# Designing a minibinder against RsfS

The target is ribosomal silencing factor RsfS from Actinomycetes.

Target sequence: MSATDRSLELTRAAAQAAADKLATSITAIDVSDQLAITDTFVIASAESERQVNAIVDAVEEALLPLGAKPQRREGRASGRWVLIDFGDIVLQAFHEEDREFYDLERLWQDCPVIEIELDEPADA

Starting binder sequence: MSFEEEVREKLWKEYESQKSGKDEDEVYYWIDKALILIEMAEVSGNEKLVERFVEIFIENFEKRLKQ

Backbone model:
């Protein structure tokens, strides 16, 4: 099973929003073979807690007009690991130090990486 | 006991056994996040994935706590 066209649209929009906020790393993973409800994870990292929260805000703002509303939010107060469950996709935004601690790429190592073509980031 | 409760207890016991000095509120936060991901696998009926996630989270706690 692979991610739907709708989920890929949401994934691209989330990744673009993270890039616009200068995420230091953005990875999209097709988890649809492993999970029943969620098709993709979008994983972004940043160098500061403020930047992590800015990425989260930007992603939520970008997905709302596409009809994706948050079903669950975790970690907003800390800015170190923020998870927003939109249903079809899940955003995870990390301070870089916490990303290394959890080794999330290893958790999803058997899932295909989704290549996303992004418009030029603001810092390009 | 629900599966989530069993997993939370296992992760918490690992934290306590390491005696890391990490703040308890920080550890509750980390465990809550791990359980969200584990719950997604559990709801999907993917028991192999659930076991893998639990193992990886325990390993990462052990690795971090040794530093």
């Amino acid at each position: 099973m692979s991610a739907t066209d709708r989920s890929l649209e949401l994934t691209r929009a989330a990744a673009q929003a993270a890039a616009d906020k200068l995420a230091t790393s953005i990875t999209a993973i097709d988890v649809s073979d492993q999970l029943a409800i969620t098709d993709t994870f979008v994983i972004a990292s940043a160098e500061s807690e403020r930047q992590v929260n800015a990425i989260v805000d930007a992603v939520e703002e970008a997905l709302l007009p596409l009809g994706a509303k948050p079903q669950r939010r975790e970690g907003r107060a800390s800015g170190r690991w923020v998870l927003i469950d939109f249903g079809d996709i899940v955003l995870q935004a990390f301070h870089e130090e916490d990303r290394e601690f959890y080794d999330l790429e290893r958790l999803w190592q058997d899932c295909p990486v989704i290549e996303i073509e992004l418009d030029e980031p603001a810092d390009a | 006991m629900s599966f989530e409760e069993e997993v939370r207890e296992k992760l918490w016991k690992e934290y306590e056994s390491q005696k890391s000095g990490k703040d308890e509120d920080e550890v509750y936060y980390w465990i809550d996040k791990a359980l969200i991901l584990i719950e997604m696998a559990e709801v999907s009926g993917n028991e192999k994935l659930v076991e893998r996630f639990v193992e990886i989270f325990i390993e990462n706690f052990e690795k971090r706590l040794k530093q």

All structures and binding changes described here are computed predictions, not laboratory measurements.

## The aromatic core and its borders

Do the binder mutations Ala34Leu and Leu37Met, where alanine grazes target Trp81 and leucine rests against it, damage binding? They don't; predicted binding is about level, although the design has no reliable pose to explain why. The starting binder remains the parent sequence, which changes only when a design improves on it.

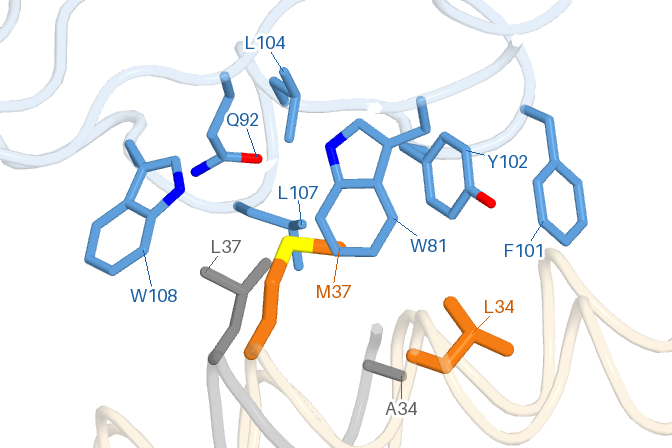
Ala34Leu and Leu37Met near target Trp81 and Gln92, with old side chains gray, new ones orange and target residues blue. Here and below, any dashes link polar atoms that lie close in one sampled model; the description keeps to bonds found in a majority of the models.

Binder Phe53 touches target Leu107 and Trp108, and binder Arg64 touches target Phe101. Would Phe53Trp with Arg64Met give a better binder? Yes, a far better one is predicted, and it becomes the parent sequence. Trp53 contacts target Phe41 and Leu107 and hydrogen-bonds to the Leu107 backbone, while Met64 meets target Tyr102. Tryptophan's larger ring and NH donor plausibly help, though either mutation could be responsible.

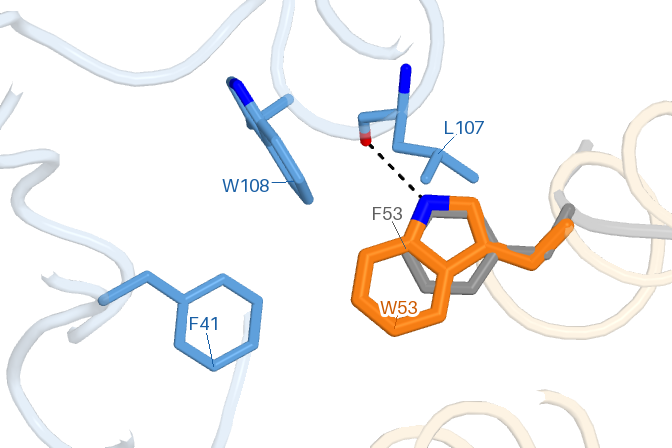
Phe53Trp beside target Phe41, Leu107 and Trp108.

Binder Lys33 lies against target Glu74 and Trp81, and binder Met40 among target Leu35, Phe41, Asp85 and Val90. Are Lys33Phe and Met40His likely to hurt? Yes, the modelled interaction is much weaker. Phe33 reaches target Trp81, Leu83 and Phe94, but His40 keeps only Leu35, suggesting that a polar ring fills this mostly hydrophobic pocket poorly.

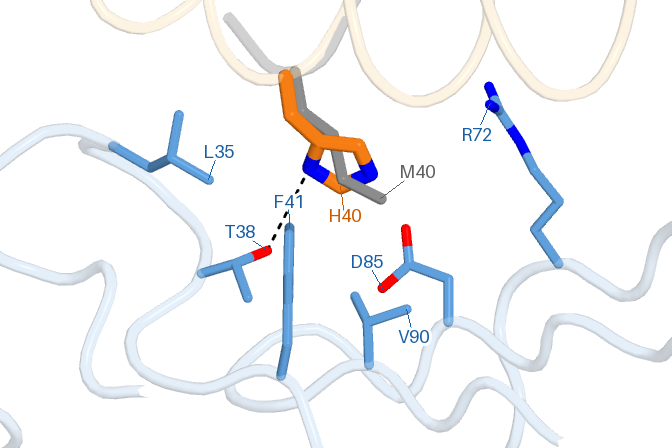
Met40His among target Leu35, Phe41, Asp85 and Val90.

Binder Arg52 forms a salt bridge with target Asp110, and Trp53 spans target Phe41 and Leu107. Do Arg52Lys and Trp53Ile damage binding? They do; predicted binding suffers. Both new residues touch Leu107, and Lys52 bonds to the backbone of target Arg106. Losing the salt bridge, the Phe41 contact and tryptophan's hydrogen bond probably outweighs that.

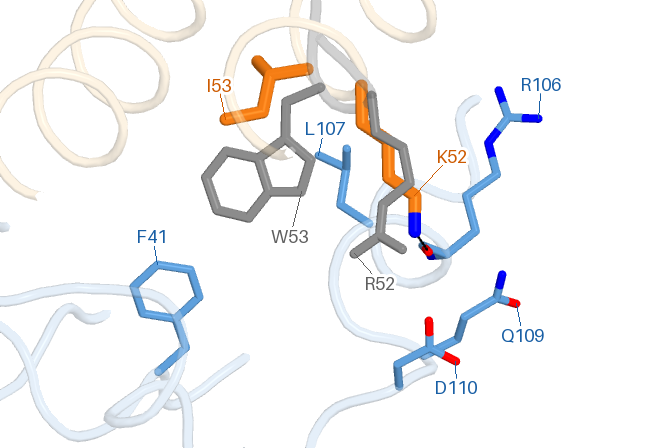
Arg52Lys and Trp53Ile near target Phe41, Leu107 and Asp110.

Binder Ala41 brushes target Leu35, while binder Ile56 leans on target Arg106 and Leu107. Would Ala41Glu with Ile56Ser make a better binder? No, a far worse one is predicted, with no dependable pose. Placing a charge beside leucine and removing hydrophobic packing could each be costly.

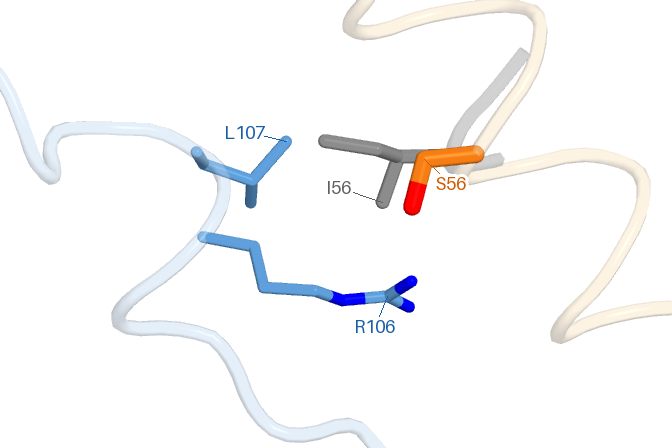
Ile56Ser overlaid on the parent's pose, beside target Arg106 and Leu107.

## The binder's third helix and loops

Binder Glu59 pairs with target Arg106, and the terminal Gln67 touches target Phe101. Are Glu59Phe and Gln67His likely to hurt? No, the computed interaction stays about the same. Each new ring packs against its predecessor's partner, perhaps offsetting the loss of the salt bridge and of binder Asn60's hydrogen bond to Arg106.

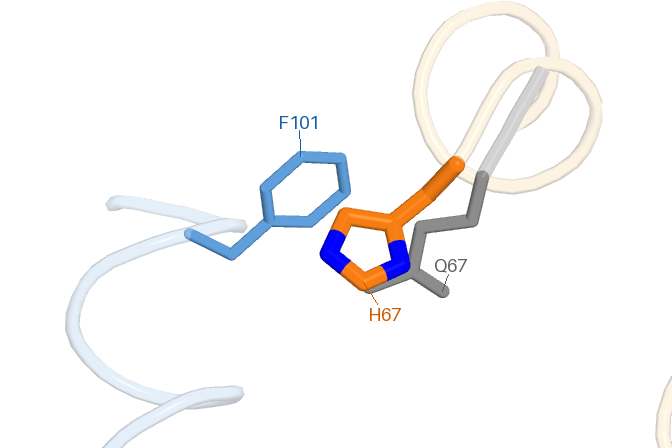
Gln67His beside target Phe101.

Binder loop residue Asn46 hydrogen-bonds to the backbone and side chain of target Gln34, while Arg52 pairs with target Asp110. Do Asn46Val and Arg52Gln damage binding? They do; predicted binding falls sharply. The binder docks differently, with Val46 on target Leu35 and Phe41 and Gln52 scarcely reaching target Leu107. The original polar contacts may hold it in register.

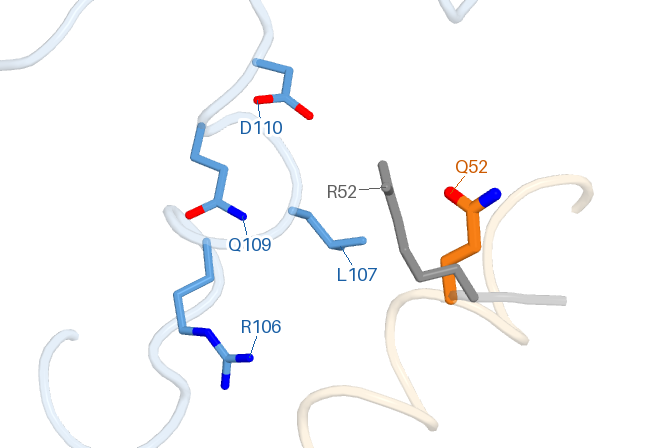
Arg52Gln near target Leu107 and Asp110.

Would Glu59Ile and Gln67Met, again replacing partners of target Arg106 and Phe101, give a better binder? No, the prediction is a worse one. Met67 keeps Phe101, but Ile59 finds no lasting contact, and binder Asn60 loses its bond to Arg106. Unlike phenylalanine, isoleucine seemingly offers nothing in exchange for the salt bridge.

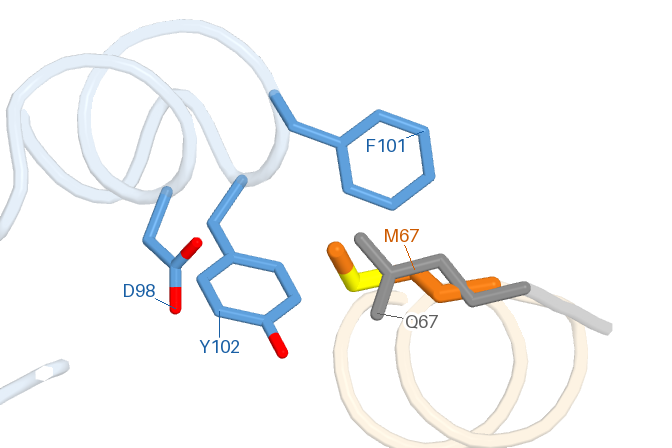
Gln67Met near target Asp98, Phe101 and Tyr102.

## Across both contact helices

Binder Trp30 touches target Trp81 and Tyr102, hydrogen-bonding to the latter, and Met40 fills the pocket by target Phe41. Are Trp30Met and Met40His likely to hurt? Yes, the expected loss is large, and no trustworthy pose emerges. His40 is again suspect, though removing the broad indole ring may also contribute.

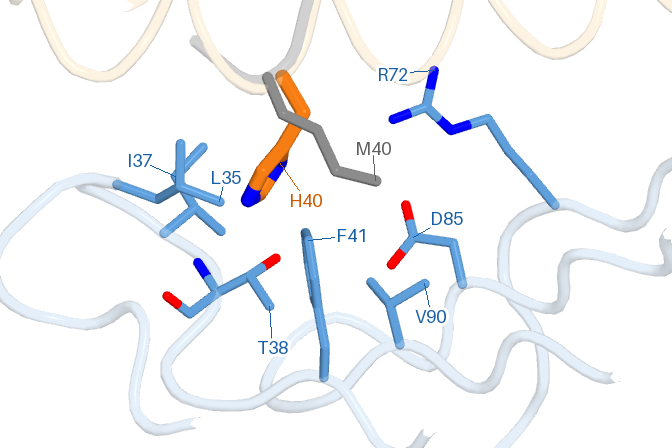
Met40His overlaid on the parent's pose, among target Leu35, Phe41 and Val90.

Binder Glu59 pairs with target Arg106, while binder Lys63 touches target Phe101 and bonds to its backbone. Do Glu59Asp and Lys63Met damage binding? They do; modelled binding suffers greatly, and the placement becomes uncertain. Aspartate may fall short of Arg106, and methionine's side chain cannot donate lysine's hydrogen bond.

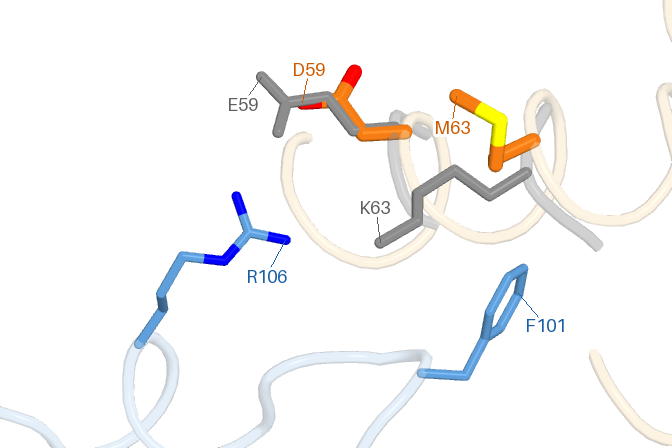
Glu59Asp and Lys63Met overlaid on the parent's pose, beside target Phe101 and Arg106.

Binder Ile36 contacts target Leu83, and binder Leu49 skims target Gln34, Leu35 and Leu107. Would Ile36Leu with Leu49Glu improve the binder? No, it is predicted to be far worse and lacks a convincing pose. Glutamate may be unwelcome near two leucines, although its effect is not isolated.

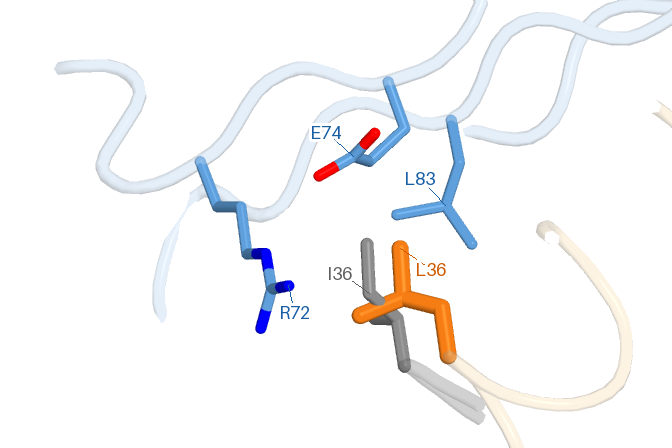
Ile36Leu near target Arg72, Glu74 and Leu83.

## Around target Trp81 and Glu74

Binder Lys33 touches target Glu74 and Trp81, and binder Phe57 touches target Trp81 and Leu107. Are Lys33Tyr and Phe57Ile likely to hurt? No, predicted binding holds about steady. In a shifted pose, Tyr33 meets target Trp81, Phe94, Tyr102 and Leu104 and bonds to target Gln92, while Ile57 retains only Leu107. Gains and losses may cancel.

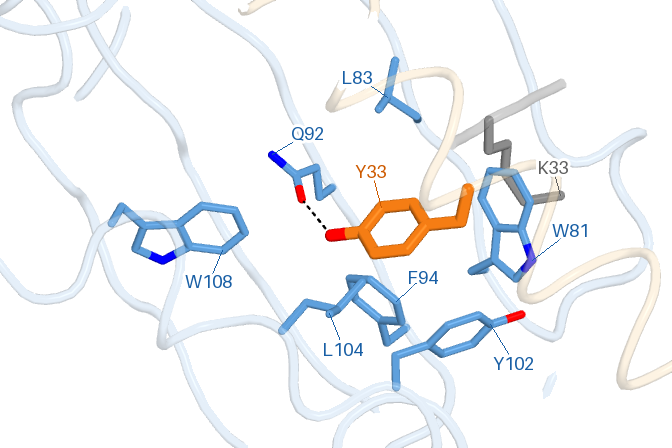
Lys33Tyr among target Trp81, Gln92, Phe94 and Tyr102.

Binder Ala34 grazes target Trp81, while Asn60 rests on target Tyr102, bonding to its backbone and to target Arg106. Do Ala34Gly and Asn60Leu damage binding? They do; computed binding drops steeply, leaving no reliable pose. Glycine may loosen the helix, and leucine cannot reproduce asparagine's hydrogen bonds.

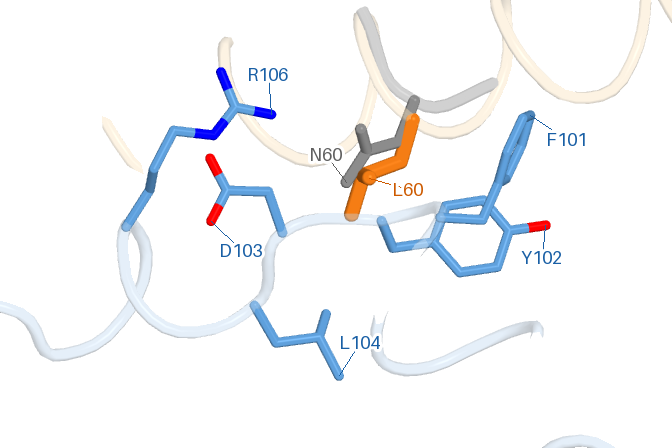
Asn60Leu overlaid on the parent's pose, near target Tyr102 and Arg106.

Would Lys33Leu and Ile36Met, where lysine touches target Glu74 and Trp81 and isoleucine touches target Leu83, give a better binder? No, a roughly equivalent one is predicted. Leu33 adds Leu83 and Met36 adds target Arg72 and Glu74, but binder Trp30 loses its hydrogen bond to target Tyr102, possibly cancelling the extra packing.

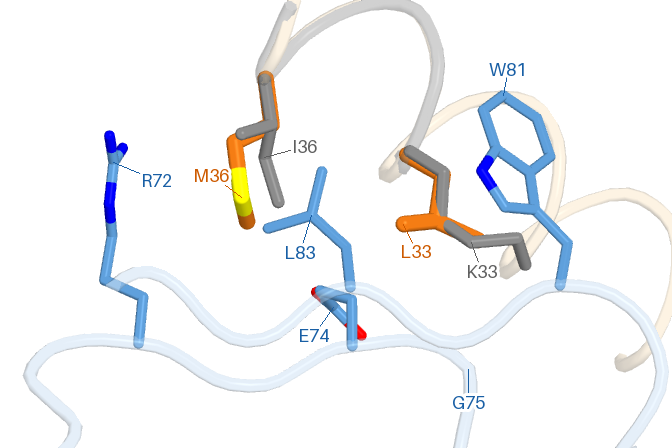
Lys33Leu and Ile36Met near target Arg72, Glu74, Trp81 and Leu83.

Binder Asp32 sits against the likewise negative target Glu74, and Lys33 touches target Glu74 and Trp81. Are Asp32Asn and Lys33Ser likely to hurt? No, they are predicted to help, and this design becomes the parent sequence. Asn32 hydrogen-bonds to Glu74, binder Ser33 and Ala34 rest on Trp81, and binder Tyr29 gains target Gly75 and Ala77. Relief of charge repulsion is a likely reason, though the smaller serine may contribute.

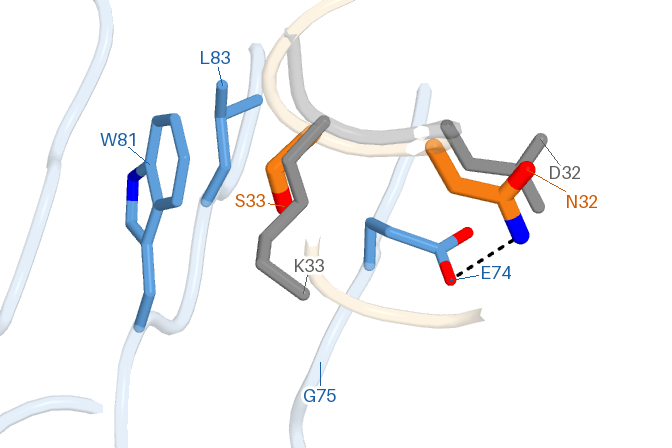
Asp32Asn and Lys33Ser near target Glu74, Gly75 and Trp81.

## The target's strands and neighboring surfaces

Binder Leu37 nestles among target Phe41, Trp81, Leu83 and Gln92, and Asn46 bonds to target Gln34. Do Leu37Gln and Asn46Tyr damage binding? They do; predicted binding is far weaker, with no well-defined pose. Burying a polar amide and replacing a compact hydrogen-bonding residue with a bulky ring could both hurt.

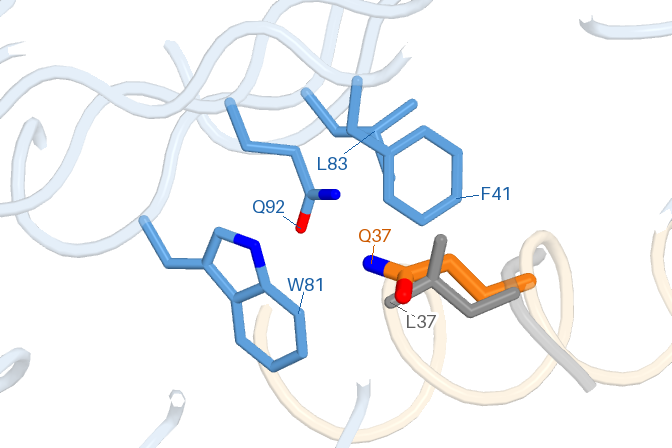
Leu37Gln overlaid on the parent's pose, among target Phe41, Trp81, Leu83 and Gln92.

Binder Tyr29 covers target Gly75 and Ala77, and Met40 occupies the pocket by target Phe41. Would Tyr29Asp with Met40Ile give a better binder? No, a worse one is expected. Asp29 keeps Gly75 and hydrogen-bonds to target Ser78, but Ile40 touches only target Leu35. The branched side chain probably lacks methionine's reach.

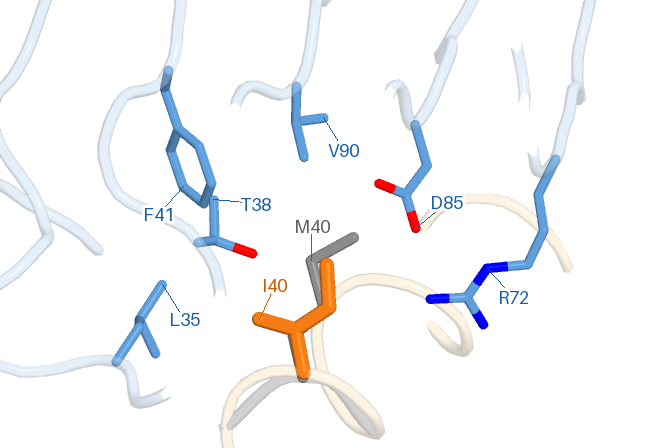
Met40Ile among target Leu35, Phe41, Asp85 and Val90.

Binder Trp30 lies on target Trp81 and Tyr102, and Ile56 on target Arg106 and Leu107. Are Trp30Met and Ile56Leu likely to hurt? Yes, the modelled interaction weakens greatly. Leu56 keeps both partners, whereas Met30 loses Trp81 and binder Lys63 leaves target Phe101. The missing indole seems the likelier cause, though it is not tested alone.

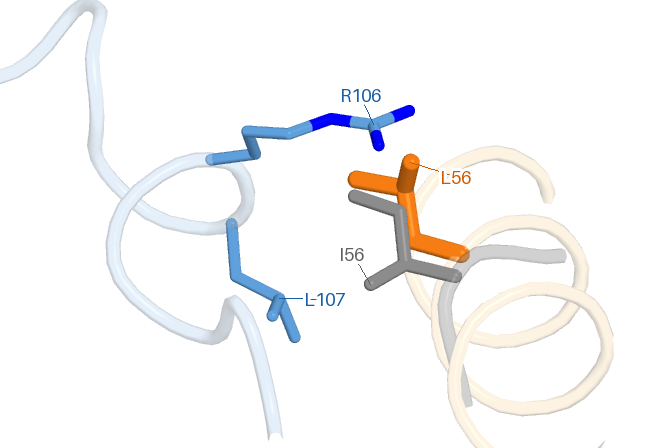
Ile56Leu beside target Arg106 and Leu107.

Do Tyr29Asp and Ile36Ala, where tyrosine covers target Gly75 and Ala77 and isoleucine touches target Glu74 and Leu83, damage binding? They don't; predicted binding is about unchanged. Asp29 again bonds to target Ser78, and the new alanine contacts target Arg72 and Leu83. Binder Asn32 loses its bond to Glu74, but a new salt bridge from binder Glu26 to target Arg80 may compensate.

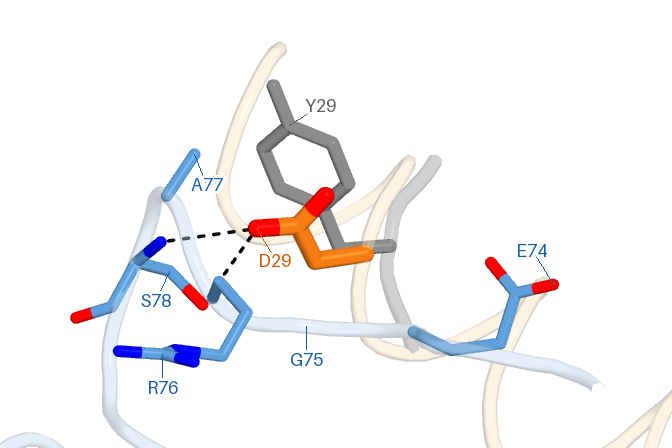
Tyr29Asp near target Gly75, Ala77 and Ser78.

## The whole interface

The best design carries Asp32Asn, Lys33Ser, Phe53Trp and Arg64Met. It is predicted to bind far better than the starting binder, with a confidently modelled interface.

Final binder sequence: MSFEEEVREKLWKEYESQKSGKDEDEVYYWINSALILIEMAEVSGNEKLVERWVEIFIENFEKMLKQ

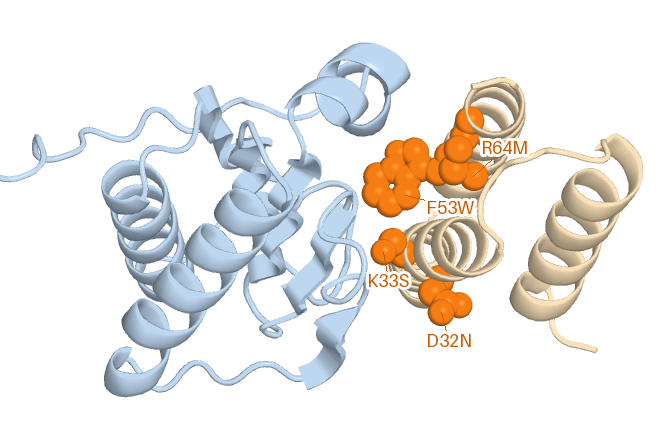
The final complex, with the target pale blue, the binder pale orange and the mutated side chains as orange spheres.

Because mutations come in pairs, the preferences of individual positions are inferred. The predictions favor a hydrophobic center on the binder: Trp30 against target Trp81 and Tyr102, Leu37 on the target's strands, a long, flexible Met40 in the pocket by target Phe41, and Trp53 and Ile56 over target Leu107.

Around that center, they favor well-matched polar partners: binder Asn46 with target Gln34, binder Arg52 with target Asp110, binder Asn60 with the target Tyr102 backbone, and a neutral binder Asn32 beside target Glu74. Binder positions 29, 33, 36 and 67 accept some variety, while position 59 seems to need a side chain that reaches target Arg106.

The predictions disfavor designs that put polar or charged groups into the hydrophobic center, shrink either tryptophan, replace Met40 with histidine or isoleucine, or give up the outer polar contacts without compensation.